The binder, an antibody Fv, covers a surface of the clostridial sporulation protein YabP made largely of β-strands, where an acid-rich stretch runs beside aromatic and aliphatic side chains. It also reaches the target's C-terminal tail.

Target sequence: MPAKEPEPKKIVKDVPHTVVMQNRERMTITGVNDVESFNEEIISVSTSVGYVIVKGTGLHINKLSLDDGELMVEGYIDGLNYTDKIDSHGKTSGFLGKMFK

Starting design: VH: QVQLVQSGSELKKPGASVKVSCKASGYISEYTTINWVRQAPGQGLEWMGWIYVDTGKPTYAQGFTGRFVFSLDTSVSTAYLQISSLKAEDTAVYYCARRELFNPETNKPSMGMDVWGQGTTVTVSS VL: DIQMTQSPSTLSASVGDRVTITCRASQSVRTFLAWYQQKPGKAPKLLIYKASRLQSGVPSRFSGSGSGTEFTLTISSLQPDDFATYYCQQLSSSPLTFGQGTKLEIK

Modelled complex:
């Protein structure tokens, strides 16, 4: 059952996407459309260039300004991954590697 | 079309242990936590914590940092809640629920606990 | 810890009524709030996530609104199937606290 958003709307904020990391303890992301979900280990972010997943430990949102398209995350940051939509590369391994079946 | 099926009700004496299972069927992404929620008789829902499917790392709410242990066995797609040194106040229904921070198949996150097990009643009485 | 307070604790209403349940957070949870329905003997069911997004399969008579510290769940025209207890839950910071619940009784 596909629960797809109809769309593709470019989210209309005309802010370039940048990522600035300081000491693996603070990350500032611009071009942010919304924070979709998060906990202390994962932050899922919609940006002007697609969805971005930030992984870490003790993560929290220090600042979120949707008017400026800016997100500041603090904690201990392990990394940042861009998620391609299905099929550009044919091998998004994340969901296969962790299936409970 | 994910389902969570929990083990059956348990009747225990104080001081015993119990291990509640929560078996997942269907797709579980690496961006998933399995949450445990307690509901004592006639009471509301109480979040106990979660276990992160990717790493097996548990996080406990403050009142659950002692006798409560979350674990996973990925070979059988099952999360576990173990309660040791049972007390009468542990009498409750225990639910497991998934929270998916991101679904790479749909590119859609979920902010809530959208799939719940049916609950396991643990009764502790002398 | 963020405290979640629901009001009212119990609500009586008739079929067809518009019903509003309120949830207040002790500090801002932005939009990271969910609403659940629970019937006796059953697991909770997710209704609303991210304050206002309707979960798939949930009737459109349910809606959510609010941000920051004040949130509402609205049932636009109460149906007999809507007898239940309703919970809000904040998902902004651990521990992911629930409100104490609102029992909806039909007259």
């Amino acid at each position: 059952m596909p629960a797809k958003e109809p769309e593709p709307k470019k989210i209309v904020k005309d802010v370039p996407h940048t990522v600035v990391m300081q000491n693996r303890e603070r990350m500032t992301i611009t071009g942010v459309n919304d924070v979709e979900s998060f906990n202390e280990e994962i932050i899922s972010v919609s940006t002007s260039v697609g969805y971005v997943i930030v992984k870490g430990t003790g993560l929290h949102i220090n600042k979120l300004s949707l008017d400026d398209g800016e997100l500041m995350v603090e904690g201990y940051i392990d990394g940042l991954n861009y998620t391609d939509k299905i099929d550009s590369h044919g091998k998004t391994s994340g969901f296969l590697g962790k299936m409970f079946k | 079309q994910v389902q969570l099926v929990q083990s059956g009700s348990e009747l225990k004496k104080p001081g015993a242990s119990v291990k509640v299972s929560c078996k997942a069927s269907g797709y579980i992404s690496e961006y998933t936590t399995i949450n445990w929620v307690r509901q004592a008789p006639g009471q509301g829902l109480e979040w106990m914590g979660w276990i992160y499917v990717d790493t097996g790392k548990p996080t406990y709410a403050q009142g659950f940092t002692g006798r409560f242990v979350f674990s996973l066995d990925t070979s059988v797609s099952t999360a576990y809640l173990q309660i040791s040194s049972l007390k009468a106040e542990d009498t409750a229904v225990y639910y497991c629920a998934r929270r998916e921070l991101f679904n790479p198949e749909t590119n859609k996150p979920s902010m809530g606990m959208d799939v719940w097990g049916q609950g396991t009643t643990v009764t502790v009485s002398s | 810890d963020i405290q979640m307070t629901q009001s009212p604790s119990t609500l009586s209403a008739s079929v067809g009524d518009r019903v509003t349940i309120t949830c207040r957070a002790s500090q801002s949870v932005r939009t990271f709030l969910a609403w659940y329905q629970q019937k006796p003997g059953k697991a909770p069911k997710l209704l609303i996530y991210k304050a206002s997004r309707l979960q798939s399969g949930v009737p459109s008579r349910f809606s959510g609104s609010g941000s920051g510290t004040e949130f509402t769940l609205t049932i636009s025209s109460l149906q007999p199937d809507d007898f239940a207890t309703y919970y809000c839950q904040q998902l902004s910071s651990s521990p992911l606290t629930f409100g104490q619940g609102t029992k909806l009784e039909i007259k």

All structures and outcomes here are computed predictions, and none is measured in a laboratory. Heavy- and light-chain residues carry the prefixes H: and L: and are numbered sequentially along each chain, while target residues have no prefix. Each mutant is built on, and compared with, the best design so far, called the template.

## Mutant 1

H:Asn107 to Leu and H:Ser110 to Thr both alter CDR-H3, where the asparagine rests against Tyr51 and the serine grazes Ser37. The pair is predicted to improve binding and becomes the template. H:Leu107 keeps the Tyr51 contact and adds a backbone hydrogen bond to it, while H:Thr110 makes no lasting contact. Leucine plausibly suits the aromatic ring better than a polar amide does, although neither mutation is tested alone.

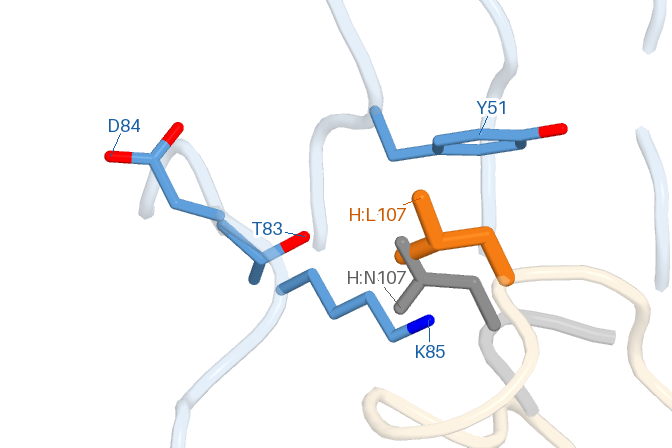
H:Asn107 to Leu near Tyr51 and Thr83, with the old side chain gray, the new one orange and target residues blue. Each close-up shows one of several predicted models, with close polar atoms joined by dashes; a bond that most other predictions lack is treated as absent in the text.

## Mutant 2

This mutant combines H:Tyr52 to Met, H:Pro104 to Asn and L:Ser92 to Ala. The CDR-H2 tyrosine lies against Ile42, the CDR-H3 proline skims Lys85 and Ile86, and the CDR-L3 serine brushes Phe38. The calculation favors the combination, and all three carry forward. H:Met52 still meets Ile42, and the other two remain marginal. Elsewhere, H:Glu105 gains a salt bridge with Lys91 and H:Met111 reaches Phe38. Flexible methionine may fit Ile42 better, but the credit cannot be assigned.

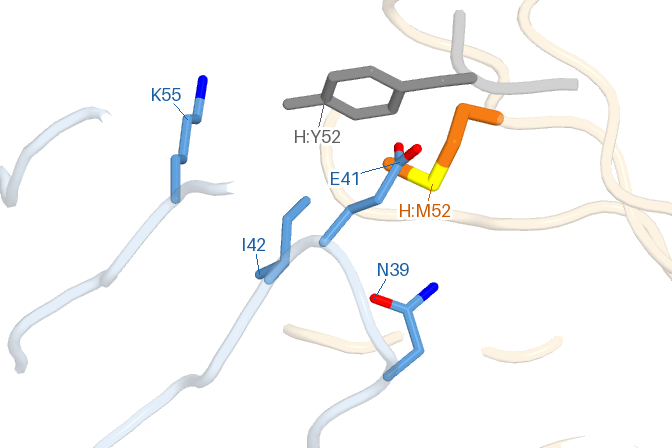
H:Tyr52 to Met, with Asn39, Glu41, Ile42 and Lys55.

## Mutant 3

H:Glu100 to Asp shortens a CDR-H3 residue in faint contact with Ser37. It comes out behind in the prediction. The aspartate touches Ser37 just as lightly, and the H:Glu105 salt bridge disappears, though contacts form elsewhere with Lys55 and Glu40. Local contacts do not explain the result; the shorter side chain may support the loop less well.

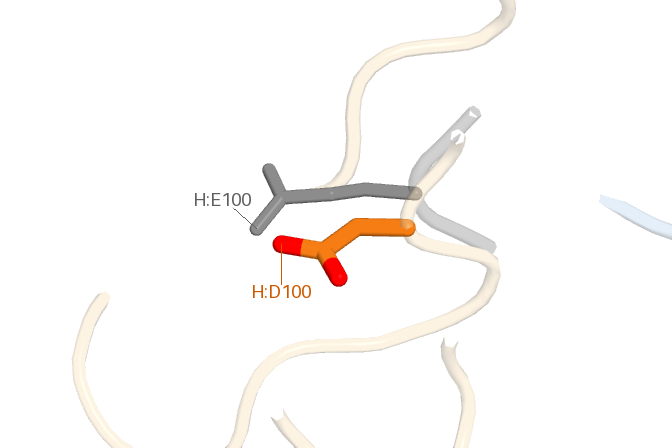
H:Glu100 to Asp, with no target residue near enough to draw.

## Mutant 4

H:Met52 to Asp, H:Asn104 to Pro and H:Leu107 to Gly replace residues that respectively contact Ile42, graze Ile86 and hold Tyr51. The set is strongly disfavored by the calculation. H:Asp52 sits close to the like charge of Glu41, H:Pro104 has no stable partner, and H:Gly107 scarcely reaches Tyr51. Charge repulsion and lost nonpolar contact are both likely costs, in unknown proportions.

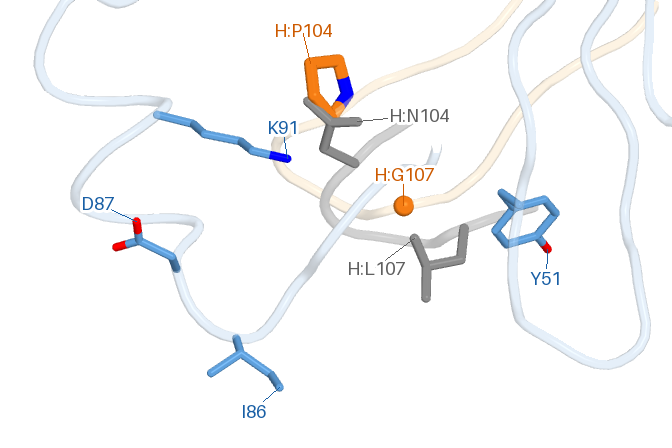
H:Leu107 to Gly and H:Asn104 to Pro, with Tyr51, Ile86, Asp87 and Lys91.

## Mutant 5

H:Pro109 to Phe changes a CDR-H3 residue lying against Glu36. The mutation is predicted to impair binding. Phenylalanine keeps that contact, but the backbone hydrogen bonds from H:Leu101 to Ser44 and from H:Leu107 to Tyr51 vanish, and H:Met111 leaves Phe38. These scattered losses suggest that the compact, rigid proline helps shape the loop.

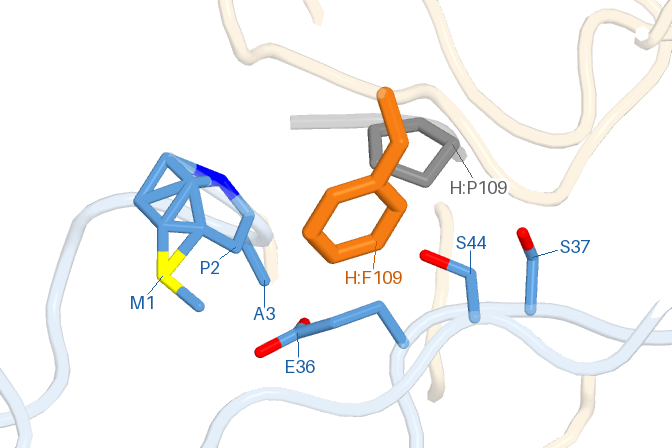
H:Pro109 to Phe, with Glu36, Ser37, Ser44 and the target's N-terminal residues.

## Mutant 6

H:Met111 to Leu alters the CDR-H3 side chain that covers Ser37 and Phe38. The calculation disfavors it. Leucine contacts Glu36 and Ser37 but misses Phe38, and hydrogen bonds from other residues to Ser44, Tyr51 and Asn62 are lost. The longer, unbranched methionine probably reaches the aromatic residue more easily.

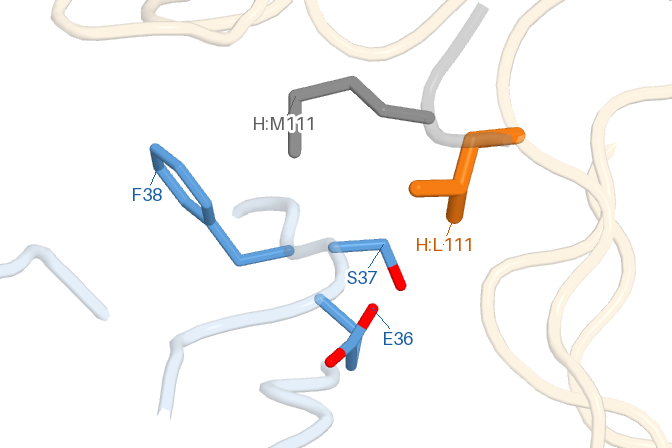
H:Met111 to Leu beside Glu36, Ser37 and Phe38.

## Mutant 7

The mutations are H:Val53 to Tyr, H:Glu100 to Tyr and H:Phe102 to Leu. In the template, the CDR-H2 valine meets Phe95, the glutamate brushes Ser37, and the CDR-H3 phenylalanine sits among Ser44, Tyr51, Ile53 and Thr83. This mutant falls behind in the prediction, and its pose shifts. H:Tyr100 gains a backbone hydrogen bond to Ser37, but H:Tyr53 loses Phe95 and H:Leu102 retains only Ile53 and Thr83. Excess bulk at H:53 or the missing ring at H:102 could be responsible.

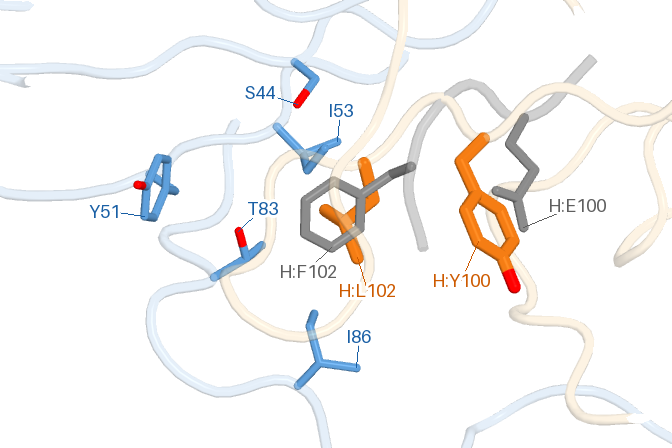
H:Phe102 to Leu and H:Glu100 to Tyr, with Ser44, Tyr51, Ile53 and Thr83.

## Mutant 8

H:Leu107 to Ile is paired with L:Ala92 to Phe. The leucine rests on Tyr51 and bonds to it through the backbone, while the alanine just reaches Phe38. Together they are predicted to impair binding. H:Ile107 keeps the contact without the hydrogen bond, and L:Phe92 settles against Phe38. The binder moves, parting H:Met111 from Phe38 and breaking the bond from L:Ser94 to Glu40. The new ring may displace existing contacts, although isoleucine's branching could also matter.

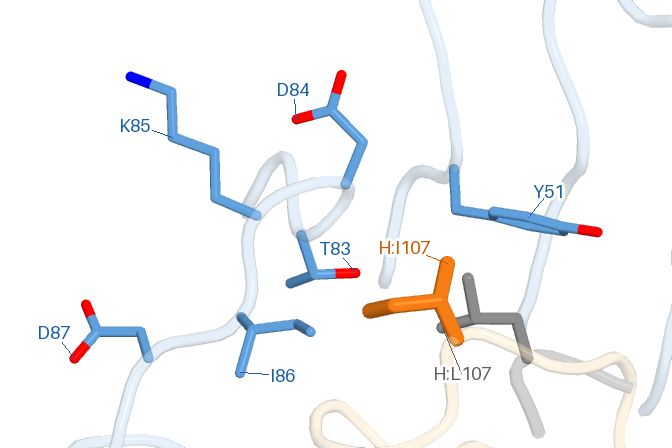
H:Leu107 to Ile, with Tyr51 and Thr83 through Asp87.

## Mutant 9

H:Leu101 to Val trims a CDR-H3 residue that nestles among Ser37, Phe38, Asn39 and Ile42 and makes a backbone hydrogen bond to Ser44. It comes out far behind in the prediction. Valine loses Asn39 and the Ser44 bond, the pose changes, and H:Ile28 and H:Val53 release Phe95. Since this is the only mutation, leucine's reach and shape appear important for seating the whole binder.

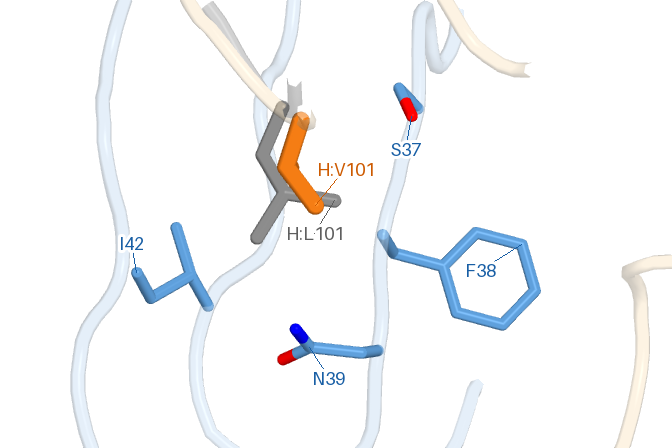
H:Leu101 to Val among Ser37, Phe38, Asn39 and Ile42.

## Mutant 10

H:Asp54 to Tyr in CDR-H2 accompanies H:Arg99 to Thr in CDR-H3. The aspartate lightly touches Lys55 and Lys98, and the arginine donates a hydrogen bond to the Phe38 backbone. Predicted binding is about unchanged, so the template stays. Neither new residue holds a steady contact, and the binder repositions, losing contacts with Phe95 and Ser44 while H:Tyr31 gains Lys55. The contacts do not explain why this costs so little.

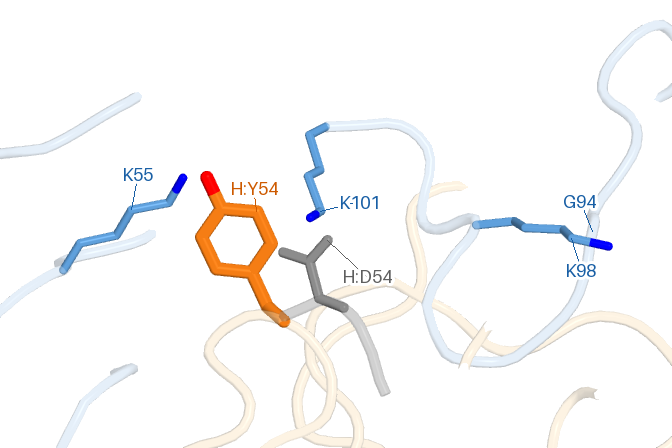
H:Asp54 to Tyr, with Lys55, Gly94, Lys98 and Lys101.

## Mutant 11

This mutant carries H:Asp54 to Gly, H:Leu101 to Val and H:Phe102 to Arg. The aspartate skims Lys55 and Lys98, the leucine sits by Phe38 and Ile42, and the phenylalanine covers Tyr51 and Ile53. The calculation strongly disfavors the set. No reliable pose emerges, so new contacts cannot be described. The valine is already costly alone, and a charge beside nonpolar Ile53 may add to the penalty.

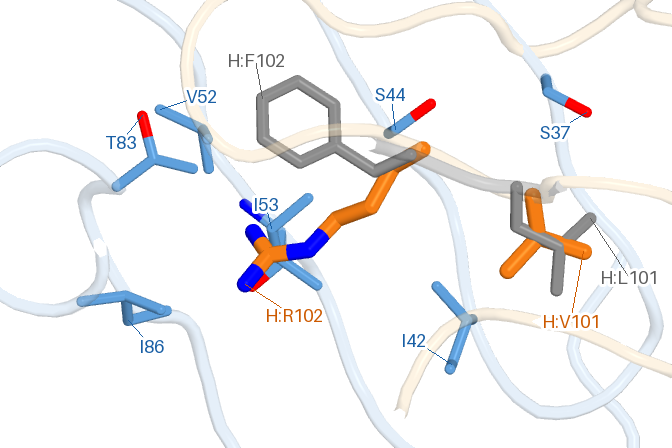
H:Leu101 to Val and H:Phe102 to Arg laid onto the template's pose, with Ser37, Ile42, Ser44, Ile53 and Thr83.

## Mutant 12

H:Met52 to Thr, H:Phe102 to His and L:Arg30 to Met are made together. The methionine contacts Ile42, the phenylalanine occupies the patch around Tyr51, and the CDR-L1 arginine bonds to the backbone of Ile61 and Asn62. The mutant comes out roughly level in the prediction and is not kept. H:Thr52 hydrogen-bonds to Glu41, and L:Met30 leans on Phe38 and Leu64. H:His102 stays against Tyr51 and Ile53 while bonding to Ser44 and Thr83, as suits a polar ring. These gains may offset the losses, which include the salt bridge between H:Lys57 and Glu41.

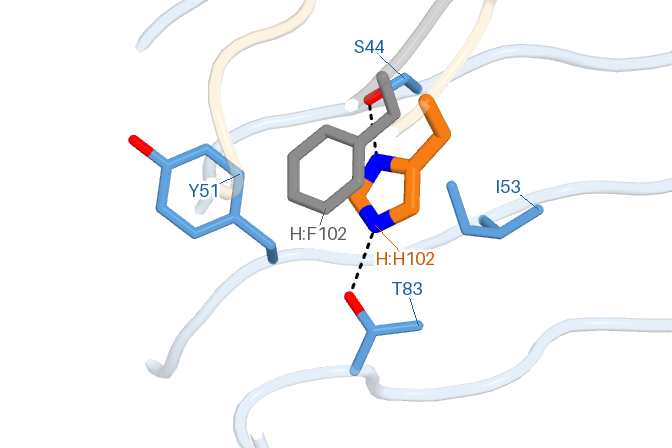
H:Phe102 to His among Ser44, Tyr51, Ile53 and Thr83.

## Mutant 13

H:Leu101 to Tyr and H:Met111 to Tyr enlarge residues that both touch Ser37 and Phe38. The pair is predicted to impair binding. H:Tyr101 preserves leucine's contacts and adds a hydrogen bond to Asn39, whereas H:Tyr111 leaves its former partners to bond with Glu36. The pose moves, and H:Ile28 and H:Val53 exchange Phe95 for Phe100. The rings may be too bulky for the original seating, though their effects cannot be separated.

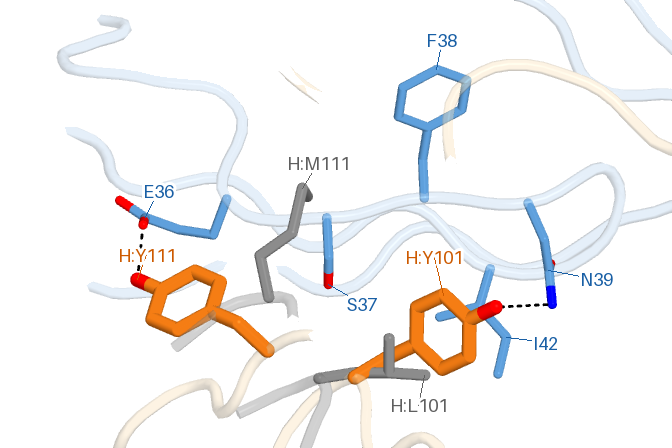
H:Leu101 to Tyr and H:Met111 to Tyr, with Glu36 through Asn39 and Ile42.

## Mutant 14

H:Asn104 to Pro restores the starting residue where asparagine only brushes Ile86. It comes out ahead in the prediction and becomes the template. Proline has no persistent target contact. H:Trp50 gains Glu40 and H:Glu100 forms a backbone hydrogen bond to Ser37, while the H:Glu105 salt bridge and the H:Leu107 hydrogen bond are lost. Proline probably acts through loop shape, and the gain in mutant 2 now appears to come from H:Met52, L:Ala92 or both.

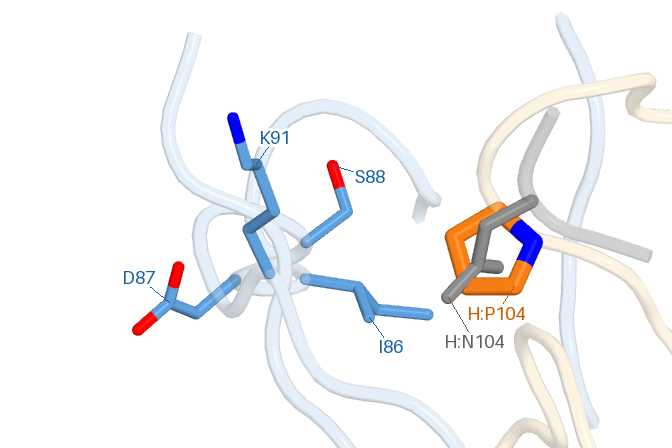
H:Asn104 to Pro, with Ile86, Asp87, Ser88 and Lys91.

## Mutant 15

H:Leu107 to Gly joins L:Arg30 to Leu and L:Ala92 to Ser. In the template, the leucine lies on Tyr51, the arginine touches Leu64 and bonds to the Asn62 backbone, and the alanine grazes Phe38. The set is predicted to impair binding severely. H:Gly107 and L:Leu30 keep only faint contact with Tyr51 and Leu64 respectively, L:Ser92 stays marginal, and H:Met111 loses Phe38. Glycine at H:107 also features in mutant 4, which suggests, without proving, that this position needs a side chain.

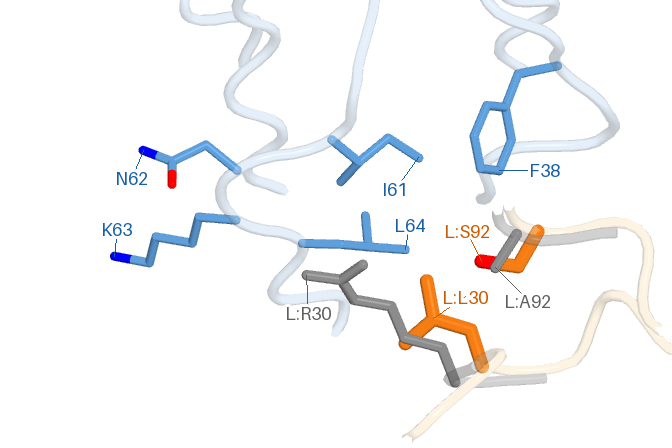
L:Arg30 to Leu and L:Ala92 to Ser, with Phe38 and Ile61 through Leu64.

## The resulting design

Mutant 14 is the best overall, far ahead of the starting design in the prediction and with a confidently modelled interface. It carries H:Tyr52 to Met, H:Asn107 to Leu, H:Ser110 to Thr and L:Ser92 to Ala.

Final design: VH: QVQLVQSGSELKKPGASVKVSCKASGYISEYTTINWVRQAPGQGLEWMGWIMVDTGKPTYAQGFTGRFVFSLDTSVSTAYLQISSLKAEDTAVYYCARRELFNPETLKPTMGMDVWGQGTTVTVSS VL: DIQMTQSPSTLSASVGDRVTITCRASQSVRTFLAWYQQKPGKAPKLLIYKASRLQSGVPSRFSGSGSGTEFTLTISSLQPDDFATYYCQQLASSPLTFGQGTKLEIK

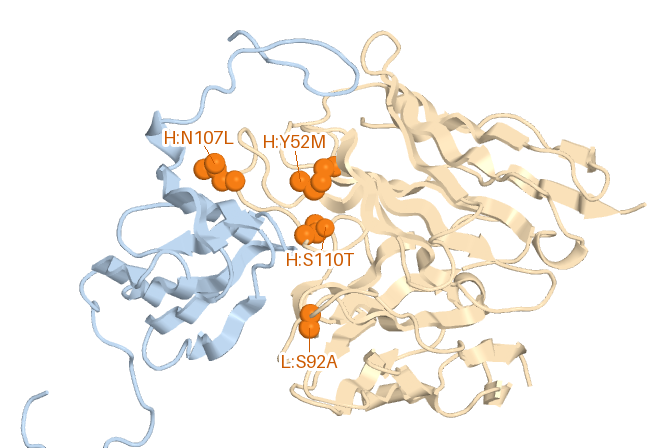
The final complex, with the target pale blue, the binder pale orange and side chains that differ from the start as orange spheres.

Against this target, the predictions favor a CDR-H3 with closely fitted nonpolar side chains. Single mutations support leucine at H:101 by Phe38 and Ile42, methionine at H:111 reaching Phe38, and prolines at H:104 and H:109, probably for loop shape. Combined mutations point less firmly to leucine at H:107 against Tyr51, an aromatic ring at H:102, methionine at H:52 and a small residue at L:92.

Around this core, the favored model answers Asp34, Glu36 and Glu41 with the basic residues L:Lys50, L:Arg53, H:Lys108 and H:Lys57, none of them tested by mutation. L:Arg30 bonds to the Asn62 backbone, and H:Ile28 and H:Val53 help enclose Phe95. The predictions disfavor shortening H:100 or H:101 and, on evidence from combinations only, an acid near Glu41, glycine at H:107 and extra aromatic bulk around Phe38.